# Tuning a minibinder against an anti-sigma factor antagonist

The target is an anti-sigma factor antagonist from Planctomycetota.

Target sequence: MPKRRRDVEFKEQKVGAVLVLRPEGPLKADSAEDLKNRMTQAMGESLGRCVLDASAIQFIDSRGLETLLEINEAVAQTGHLLKLCGANETVREVLDLTQLAAQFEQFPDVSSAVRSFL

Starting binder sequence: MPRRRRRRRSRRSRRRLFRILNEQFDRVSRAFAEVVRREGAGSARAAELAALIRDLDDLLDDAFRRGGFANDDKFEEFLRHLRRAKEAIAR

The predicted pose of the binder on its target:
């Protein structure tokens, strides 16, 4: 069987009206494009009540960071700040070093991020 | 959706990332100038920063000419050098 390129697996859950999206794996070229597509769809479905759960992202490469910038632009068009939670030390460091940390609302976990919509 | 729109957005995001990274390089470079002014170019901290800045500059120049970092290792190297430079400035 040929090796099949698969979309990156995403765990999704609804917590009230909030849609929580958890990509599983590093944020690289292919997975970052898949994340962008799903985030755009989720924002429409949830009327902007979305949380990006980064707890299963081991690291972000430069292509992943480019795509995160595209997502940030799309979220800003809706008048919302991207809510990100659960980032590990490696991911947080990339966001700090690149000055992107201030462009997101960051939370330690899903519960605190979801509560921020209350 | 035309392919031209996808290429333009991808290229715009890449340009934005390079601008951000150059801004971080410029911040480190300005801090280095302050270290040289206060401690002298021959100080251990100034020597460490000079080496890091040279490496950062080389990595950015190569990434700019290529239209992106050659591979994940080059981007990680840039981040490591940037972190070390920021740490040296903070000491």
């Amino acid at each position: 069987m040929p090796k099949r390129r698969r979309d990156v697996e995403f765990k999704e859950q609804k917590v009230g009206a909030v849609l929580v999206l958890r990509p599983e794996g590093p944020l690289k070229a292919d997975s970052a494009e898949d994340l962008k597509n799903r985030m755009t769809q989720a924002m429409g479905e949830s009327l902007g009540r979305c949380v990006l759960d980064a707890s299963a992202i081991q690291f972000i490469d430069s292509r992943g960071l480019e795509t995160l910038l595209e997502i940030n632009e799309a979220v800003a068009q809706t008048g919302h700040l991207l809510k990100l939670c659960g980032a590990n030390e490696t991911v947080r460091e990339v966001l700090d070093l690149t000055q992107l940390a201030a462009q997101f609302e960051q939370f330690p976990d899903v519960s605190s991020a979801v509560r921020s919509f209350l | 959706m035309p392919r031209r729109r996808r290429r333009r957005r991808s290229r715009r995001s890449r340009r934005r990332l390079f601008r951000i990274l150059n801004e971080q390089f410029d911040r480190v470079s300005r801090a280095f100038a302050e270290v040289v002014r206060r401690e002298g170019a021959g100080s251990a901290r100034a020597a460490e920063l000079a080496a890091l800045i040279r490496d950062l500059d080389d990595l950015l120049d190569d990434a700019f000419r290529r239209g992106g970092f050659a591979n994940d290792d080059k981007f990680e190297e840039f981040l490591r050098h940037l972190r070390r430079a920021k740490e040296a400035i903070a000491r």

All structures here are predicted, and each verdict on binding is computed from them rather than measured.

## The contact face of helix 1

What does Ser13Ala + Ile20Leu do to the starting binder, our first reference? In its helix 1, Ser13 lies against target Glu66 and Glu70, hydrogen bonding to the latter, while Ile20 rests on target Leu69 and Thr98.

The mutant comes out ahead in the prediction and becomes the reference. Ala13 keeps both glutamate neighbours without the hydrogen bond, and Leu20 trades Thr98 for target Leu100. Alanine's taste for helices or leucine's greasier surroundings could explain the gain, but the two swaps are not separated.

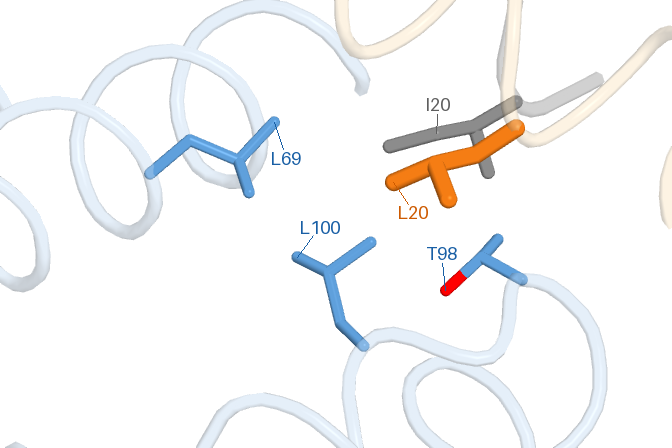
Ile20Leu beside target Leu69, Thr98 and Leu100, with the old side chain gray, the new one orange and target residues blue. The close-ups each come from a single predicted structure, whose polar contacts are dashed; some don't hold up in repeat predictions, and the text doesn't count them.

How does Arg16Lys fare, exchanging one positive side chain for another? Binder Arg16 leans on target Leu69 and hydrogen bonds to Gln103.

It ranks about level, so the reference stands. Lys16 makes the same contacts, suggesting that either long, basic residue serves. Elsewhere, binder Arg6 gains a salt bridge to target Glu33, while binder Arg14 loses one to Glu66.

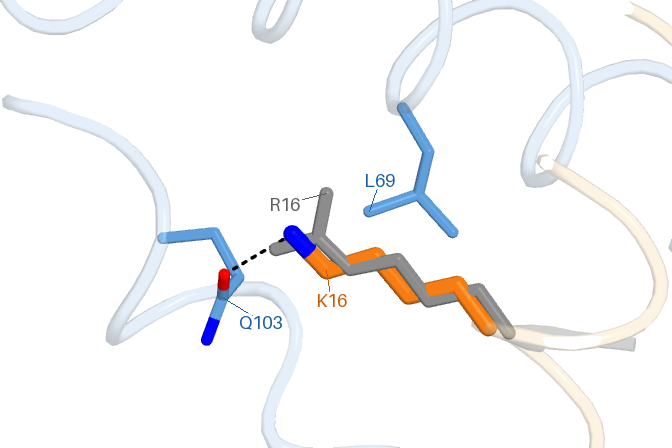
Arg16Lys with target Leu69 and Gln103.

What about Arg27Tyr, farther along the helix? Binder Arg27 only grazes target Gln99.

The prediction hardly moves, and the swap is left out. Tyr27 finds no lasting partner, which fits a position on the fringe of the interface.

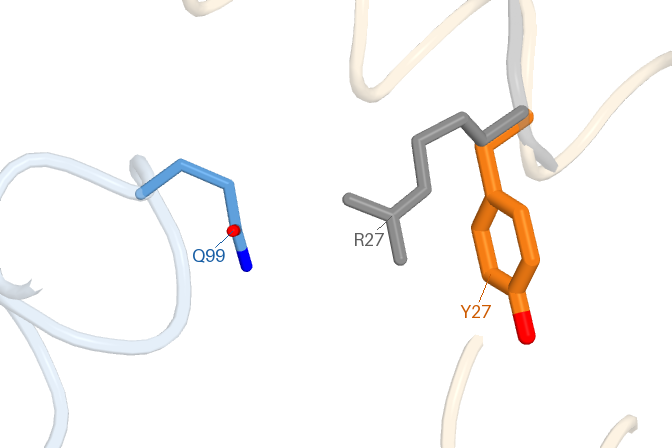
Arg27Tyr near target Gln99.

What happens with Arg9Gln + Ser10Arg? Binder Arg9 just brushes target Glu70, and Ser10 makes equally faint contact with Glu66 and Glu70.

This pair ranks higher, and both swaps are carried forward. Gln9 hydrogen bonds to target Lys36 and settles against Glu70. Arg10 forms a hydrogen bond with Glu70 involving the backbone, though it also nears the positive target Arg63. A neutral partner may suit Lys36 better than arginine does, but either swap could be responsible.

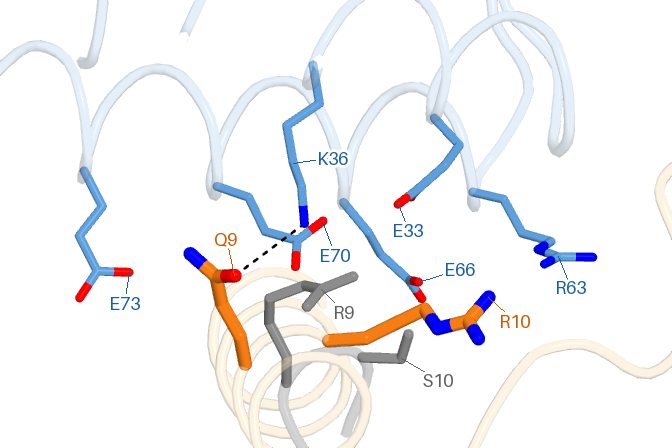
Arg9Gln + Ser10Arg among target Glu33, Lys36, Arg63, Glu66, Glu70 and Glu73.

Where does Arg12Gln + Leu17Val land? Binder Arg12 lightly touches target Glu73, while Leu17 nestles against target Ser62, Leu65 and Glu66.

It falls far behind in the prediction and is dropped. Gln12 keeps the faint contact, but Val17 no longer reaches Ser62, and binder Gln9 and Asp72 lose packing too. Valine is shorter and less comfortable in a helix, making it the likelier culprit, although the lost charge at position 12 may contribute.

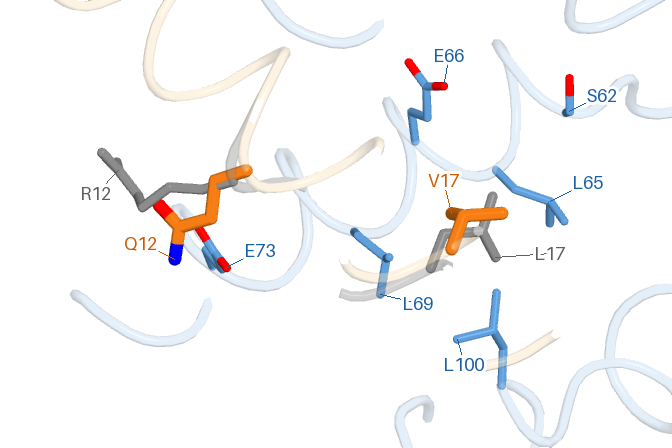
Arg12Gln + Leu17Val facing target Ser62, Leu65, Glu66, Leu69, Glu73 and Leu100.

How does the interface respond to Ala13Gln? The methyl group of binder Ala13 sits against target Glu66 and Glu70.

The mutant ranks far lower, so alanine stays. Gln13 contacts target Leu69 and Glu70 and even hydrogen bonds to Glu73, so the contacts alone do not explain the drop. Perhaps a small residue lets the helix sit closer to the target.

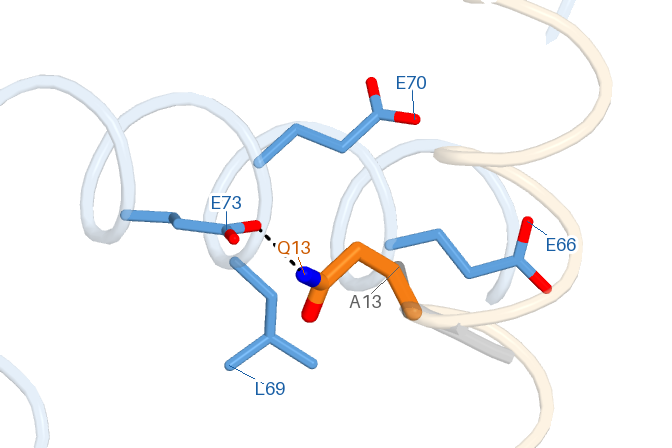
Ala13Gln with target Glu66, Leu69, Glu70 and Glu73.

## Around target Asp61 and Glu33

What comes of Asp72Ser, in the binder's helix 3? Asp72 presses against target Asp61, placing two negative charges together.

Serine comes out ahead in the prediction and joins the reference. It still touches Asp61 and now hydrogen bonds to it, so the likely benefit is replacing repulsion with a small hydrogen bond donor. Binder Arg6 also picks up a hydrogen bond to target Asn37.

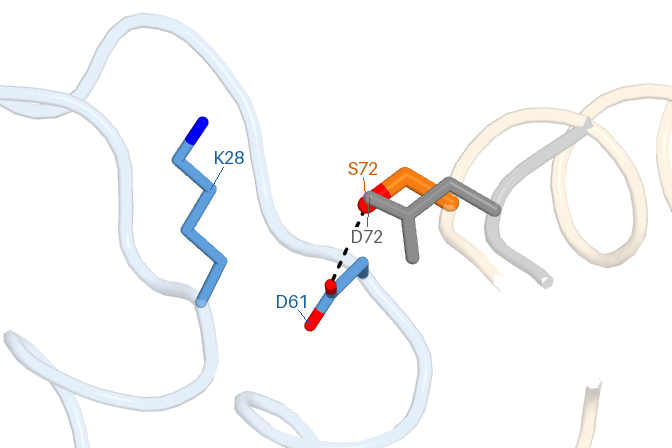
Asp72Ser beside target Lys28 and Asp61.

What does reversing a charge with Arg6Glu do? In helix 1, binder Arg6 has a salt bridge to target Glu33 as well as that bond to Asn37.

The result is roughly a tie, and Arg6 remains. Glu6 gives up both interactions and merely skims target Lys36 and Glu70. Those polar links apparently contribute little, perhaps because water competes for them.

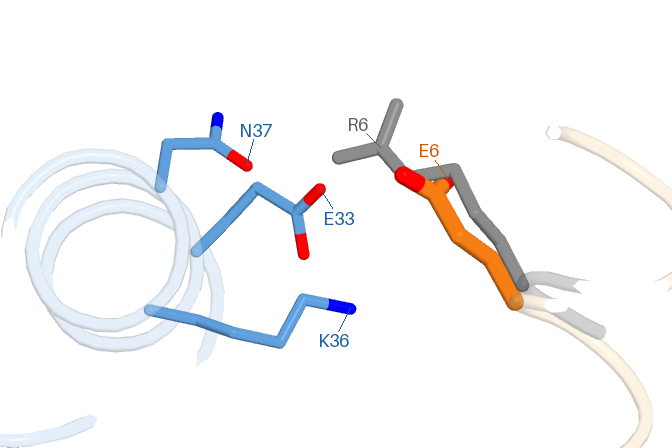
Arg6Glu near target Glu33, Lys36 and Asn37.

How does Leu17Ile + Phe75Tyr compare? Binder Leu17 and Phe75, from helices 1 and 3, converge on target Ser62 and Leu65. Leu17 also meets target Glu66, and Phe75 meets Asp61.

The pair ranks much lower and is discarded. Ile17 shifts from Ser62 to target Leu69. Tyr75 keeps the ring's contacts and adds a hydrogen bond to the backbone of target Ile60, while binder Ser72 loses its bond to Asp61. This patch may be too closely fitted for altered branching or an extra hydroxyl, though the pair cannot tell us which.

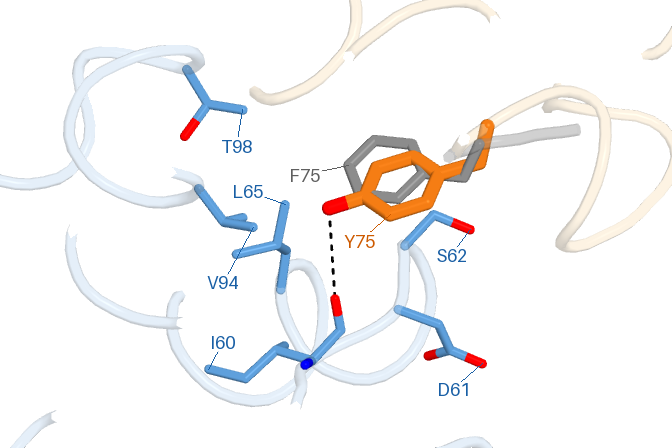
Phe75Tyr among target Ile60, Asp61, Ser62, Leu65, Val94 and Thr98.

## The outskirts of helix 1

Does Met1Pro change anything? Binder Met1 lies in the loop leading into helix 1 and has no stable contact with the target.

The ranking is essentially unchanged, as is the reference. Pro1 finds no partner either, so this position is probably too remote to matter.

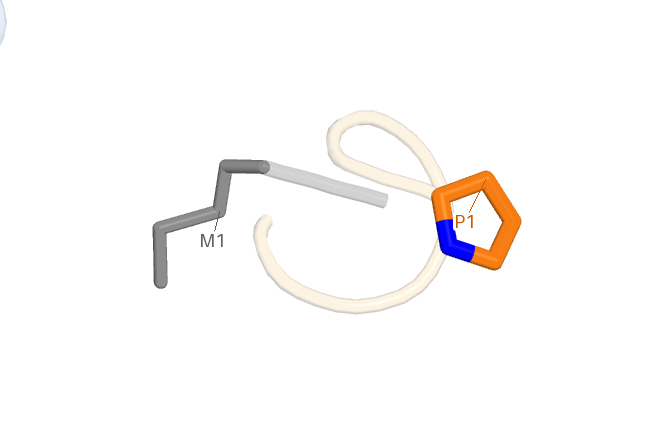
Met1Pro, with the old binder laid onto the new pose and no target residue close enough to draw.

And Arg3Pro? Binder Arg3, at the beginning of helix 1, also lacks a consistent target partner.

This mutant draws about even and is not kept. Pro3 stays out of the interface. Proline often disrupts helices but is commonly tolerated in their first turn, which may apply here.

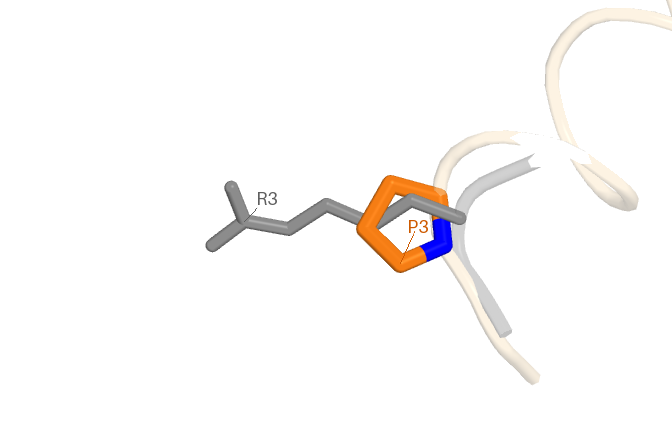
Arg3Pro, with no target residue near enough to show.

How does Arg27Tyr fare when repeated on the updated reference? Binder Arg27 still makes only glancing contact with target Gln99.

Again there is little to choose between them, and arginine stays. Tyr27 forms no persistent contact, reinforcing the impression that this position is peripheral.

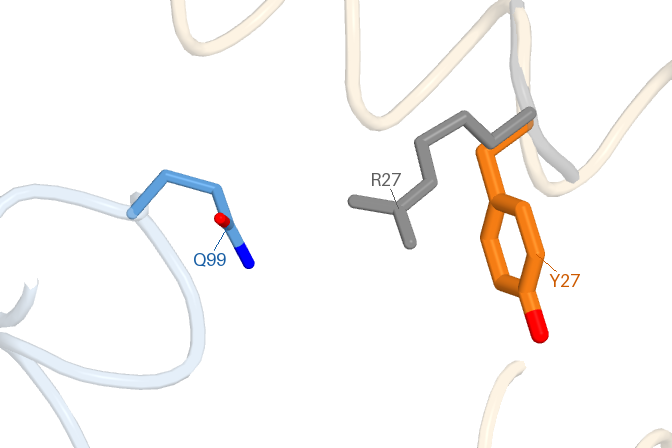
Arg27Tyr alongside target Gln99.

## The patch around target Ser62 and its flanks

What follows from Leu21Gln + Phe75Asn, which turns two hydrophobic side chains polar? Binder Leu21 rests on target Thr98, and Phe75 covers target Asp61, Ser62 and Leu65.

The mutant comes out far behind in the prediction and is set aside. The binder can no longer be placed reliably on the target, so there are no new contacts to read. Amides favor water, and these plausibly remove nonpolar surface needed for docking or for the binder's own fold.

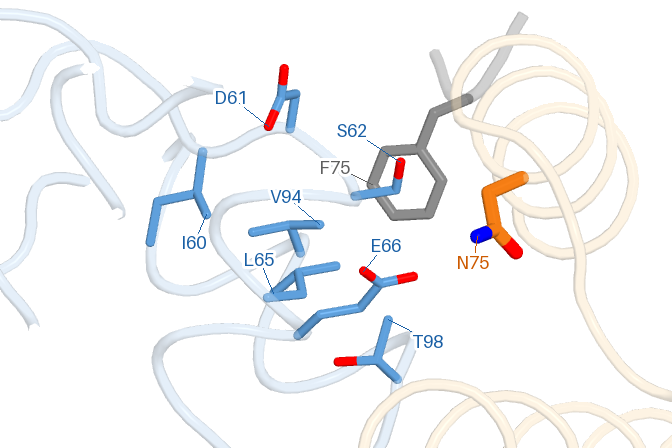
Phe75Asn with target Ile60, Asp61, Ser62, Leu65, Glu66, Val94 and Thr98.

What is the effect of Gln9Tyr + Phe69Gln? Binder Gln9 hydrogen bonds to target Lys36, while Phe69, in a binder loop, brushes target Ser62.

Together they rank far lower, and neither is adopted. Tyr9 loses the bond and only grazes target Glu70, and Gln69 has no regular partner. The missing bond may matter, or Phe69 may help support the binder's shape.

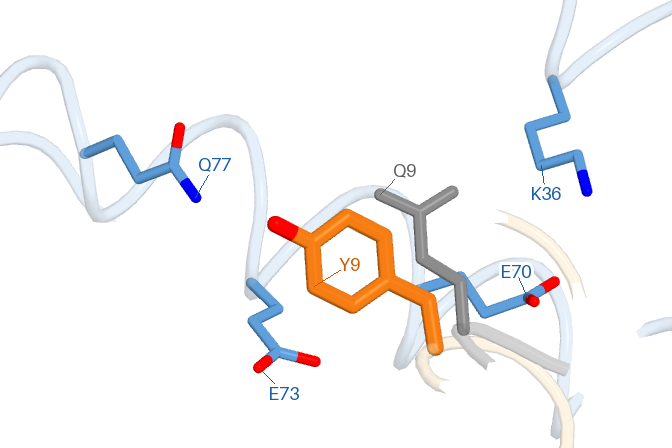
Gln9Tyr near target Lys36, Glu70, Glu73 and Gln77.

How does Arg10Ile + Phe75Met turn out? In the current reference, binder Arg10 forms a salt bridge with target Glu33 besides its contacts with Glu70. Phe75 spans target Asp61, Ser62 and Leu65.

The prediction puts the mutant a long way behind, so the reference holds. Ile10 lies against target Arg63 instead, and Met75 retains only Ser62. Binder Leu17 also loses Ser62, and binder Leu79 loses target Val94. A flexible methionine may fail to fill the ring's space, though the loss of Arg10 could share the blame.

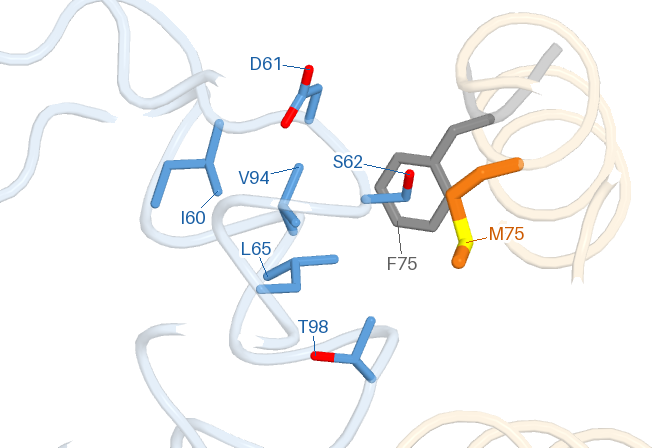
Phe75Met among target Ile60, Asp61, Ser62, Leu65, Val94 and Thr98.

## Around target Leu97 and Thr98

What does Arg83Trp + Lys86Val do on helix 3? Binder Arg83 and Lys86 both lie against target Leu97, and Arg83 also forms a salt bridge with target Glu93.

This mutant ranks much lower and goes no further. Trp83 moves to target Val94, with no salt bridge, and Val86 scarcely reaches Leu97. Binder Arg6, Leu17 and Ser72 lose contacts too, hinting that the whole binder sits differently.

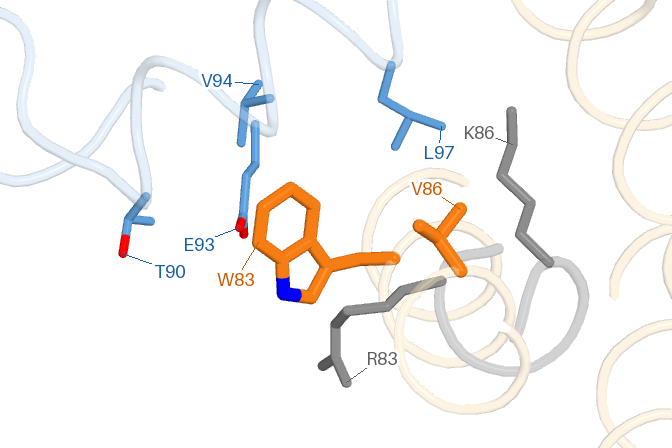
Arg83Trp + Lys86Val facing target Thr90, Glu93, Val94 and Leu97.

What about Lys86Thr alone? It shortens the binder side chain that reaches across to target Leu97.

The two designs finish about level, and the reference keeps lysine. Thr86 makes only slight contact with Leu97, so lysine's packing appears dispensable. Since threonine and valine are similar in shape, Arg83Trp looks the likelier cause of the previous drop.

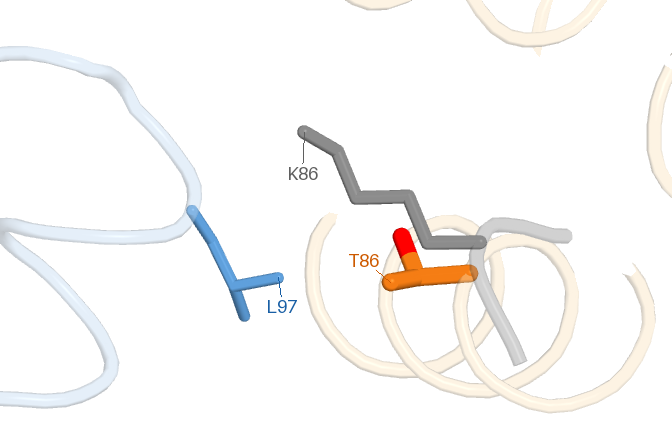
Lys86Thr beside target Leu97.

Where does Leu21Thr + Phe69Met place? Binder Leu21 sits against target Thr98, and Phe69 just reaches target Ser62.

It comes out far behind in the prediction, and both swaps are abandoned. Thr21 has no sustained target contact, while Met69 gains a backbone hydrogen bond with Ser62. Losing leucine's packing is a plausible cause. However, both positions have now featured in repeated large drops without either being changed alone.

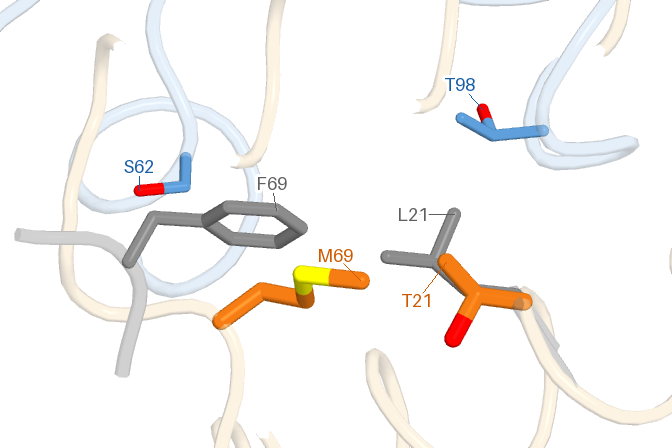
Leu21Thr + Phe69Met with target Ser62 and Thr98.

How does Lys86Phe fare? Binder Lys86 meets target Leu97 with a flexible, charged chain, which this swap replaces with an aromatic ring.

The mutant ranks higher and becomes the reference. Phe86 also lies against Leu97, and its broad nonpolar face probably covers that leucine better than lysine or the short threonine and valine can. In helix 1, binder Leu20 leaves target Leu100 for Gln99, adding a backbone hydrogen bond, and binder Glu23 bonds to Gln99 too. These shifts may also help.

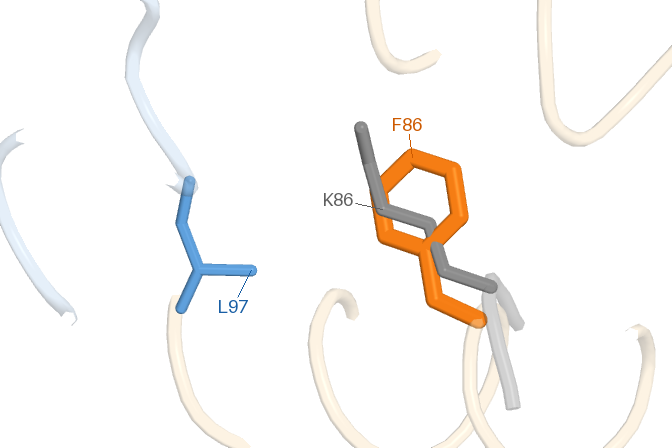
Lys86Phe beside target Leu97.

## The whole interface

That mutant is the best design overall and ranks far higher than the start, with a confidently predicted interface. It carries Arg9Gln + Ser10Arg + Ala in place of Ser13 (Ser13Ala), together with Ile20Leu + Asp72Ser + Lys86Phe.

Final binder sequence: MPRRRRRRQRRRARRRLFRLLNEQFDRVSRAFAEVVRREGAGSARAAELAALIRDLDDLLDDAFRRGGFANSDKFEEFLRHLRRAFEAIAR

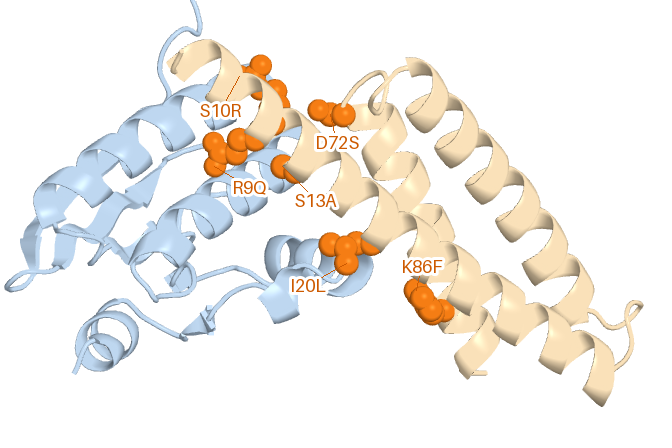
The final complex, with the target pale blue, the binder pale orange and side chains that differ from the start as orange spheres.

The predictions favor a hydrophobic centre built from two binder helices. Leu17 and Phe75 share target Ser62 and Leu65, Leu20 and Leu21 meet target Gln99 and Thr98, and Leu79, Leu82 and Phe86 gather around target Leu97. Around this centre, they favor a small residue at binder position 13, a neutral hydrogen bond donor at 72 opposite target Asp61, and probably Arg83 opposite target Glu93, along with the Gln9 and Arg10 pair near target Glu70. The evidence is clearest for binder Ala13, Ser72 and Phe86, each tested by a single swap.

They disfavor glutamine's extra bulk at position 13 and a negative charge at 72. Paired swaps also argue against reshaping Leu17 or Phe75, making Leu21 polar, or replacing Phe69, even when a new hydrogen bond appears. Binder positions 1, 3, 6 and 27 tolerate the swaps tried, as does 16 with lysine, so predicted binding seems to depend more on a close fit at the centre than on polar links at the edges.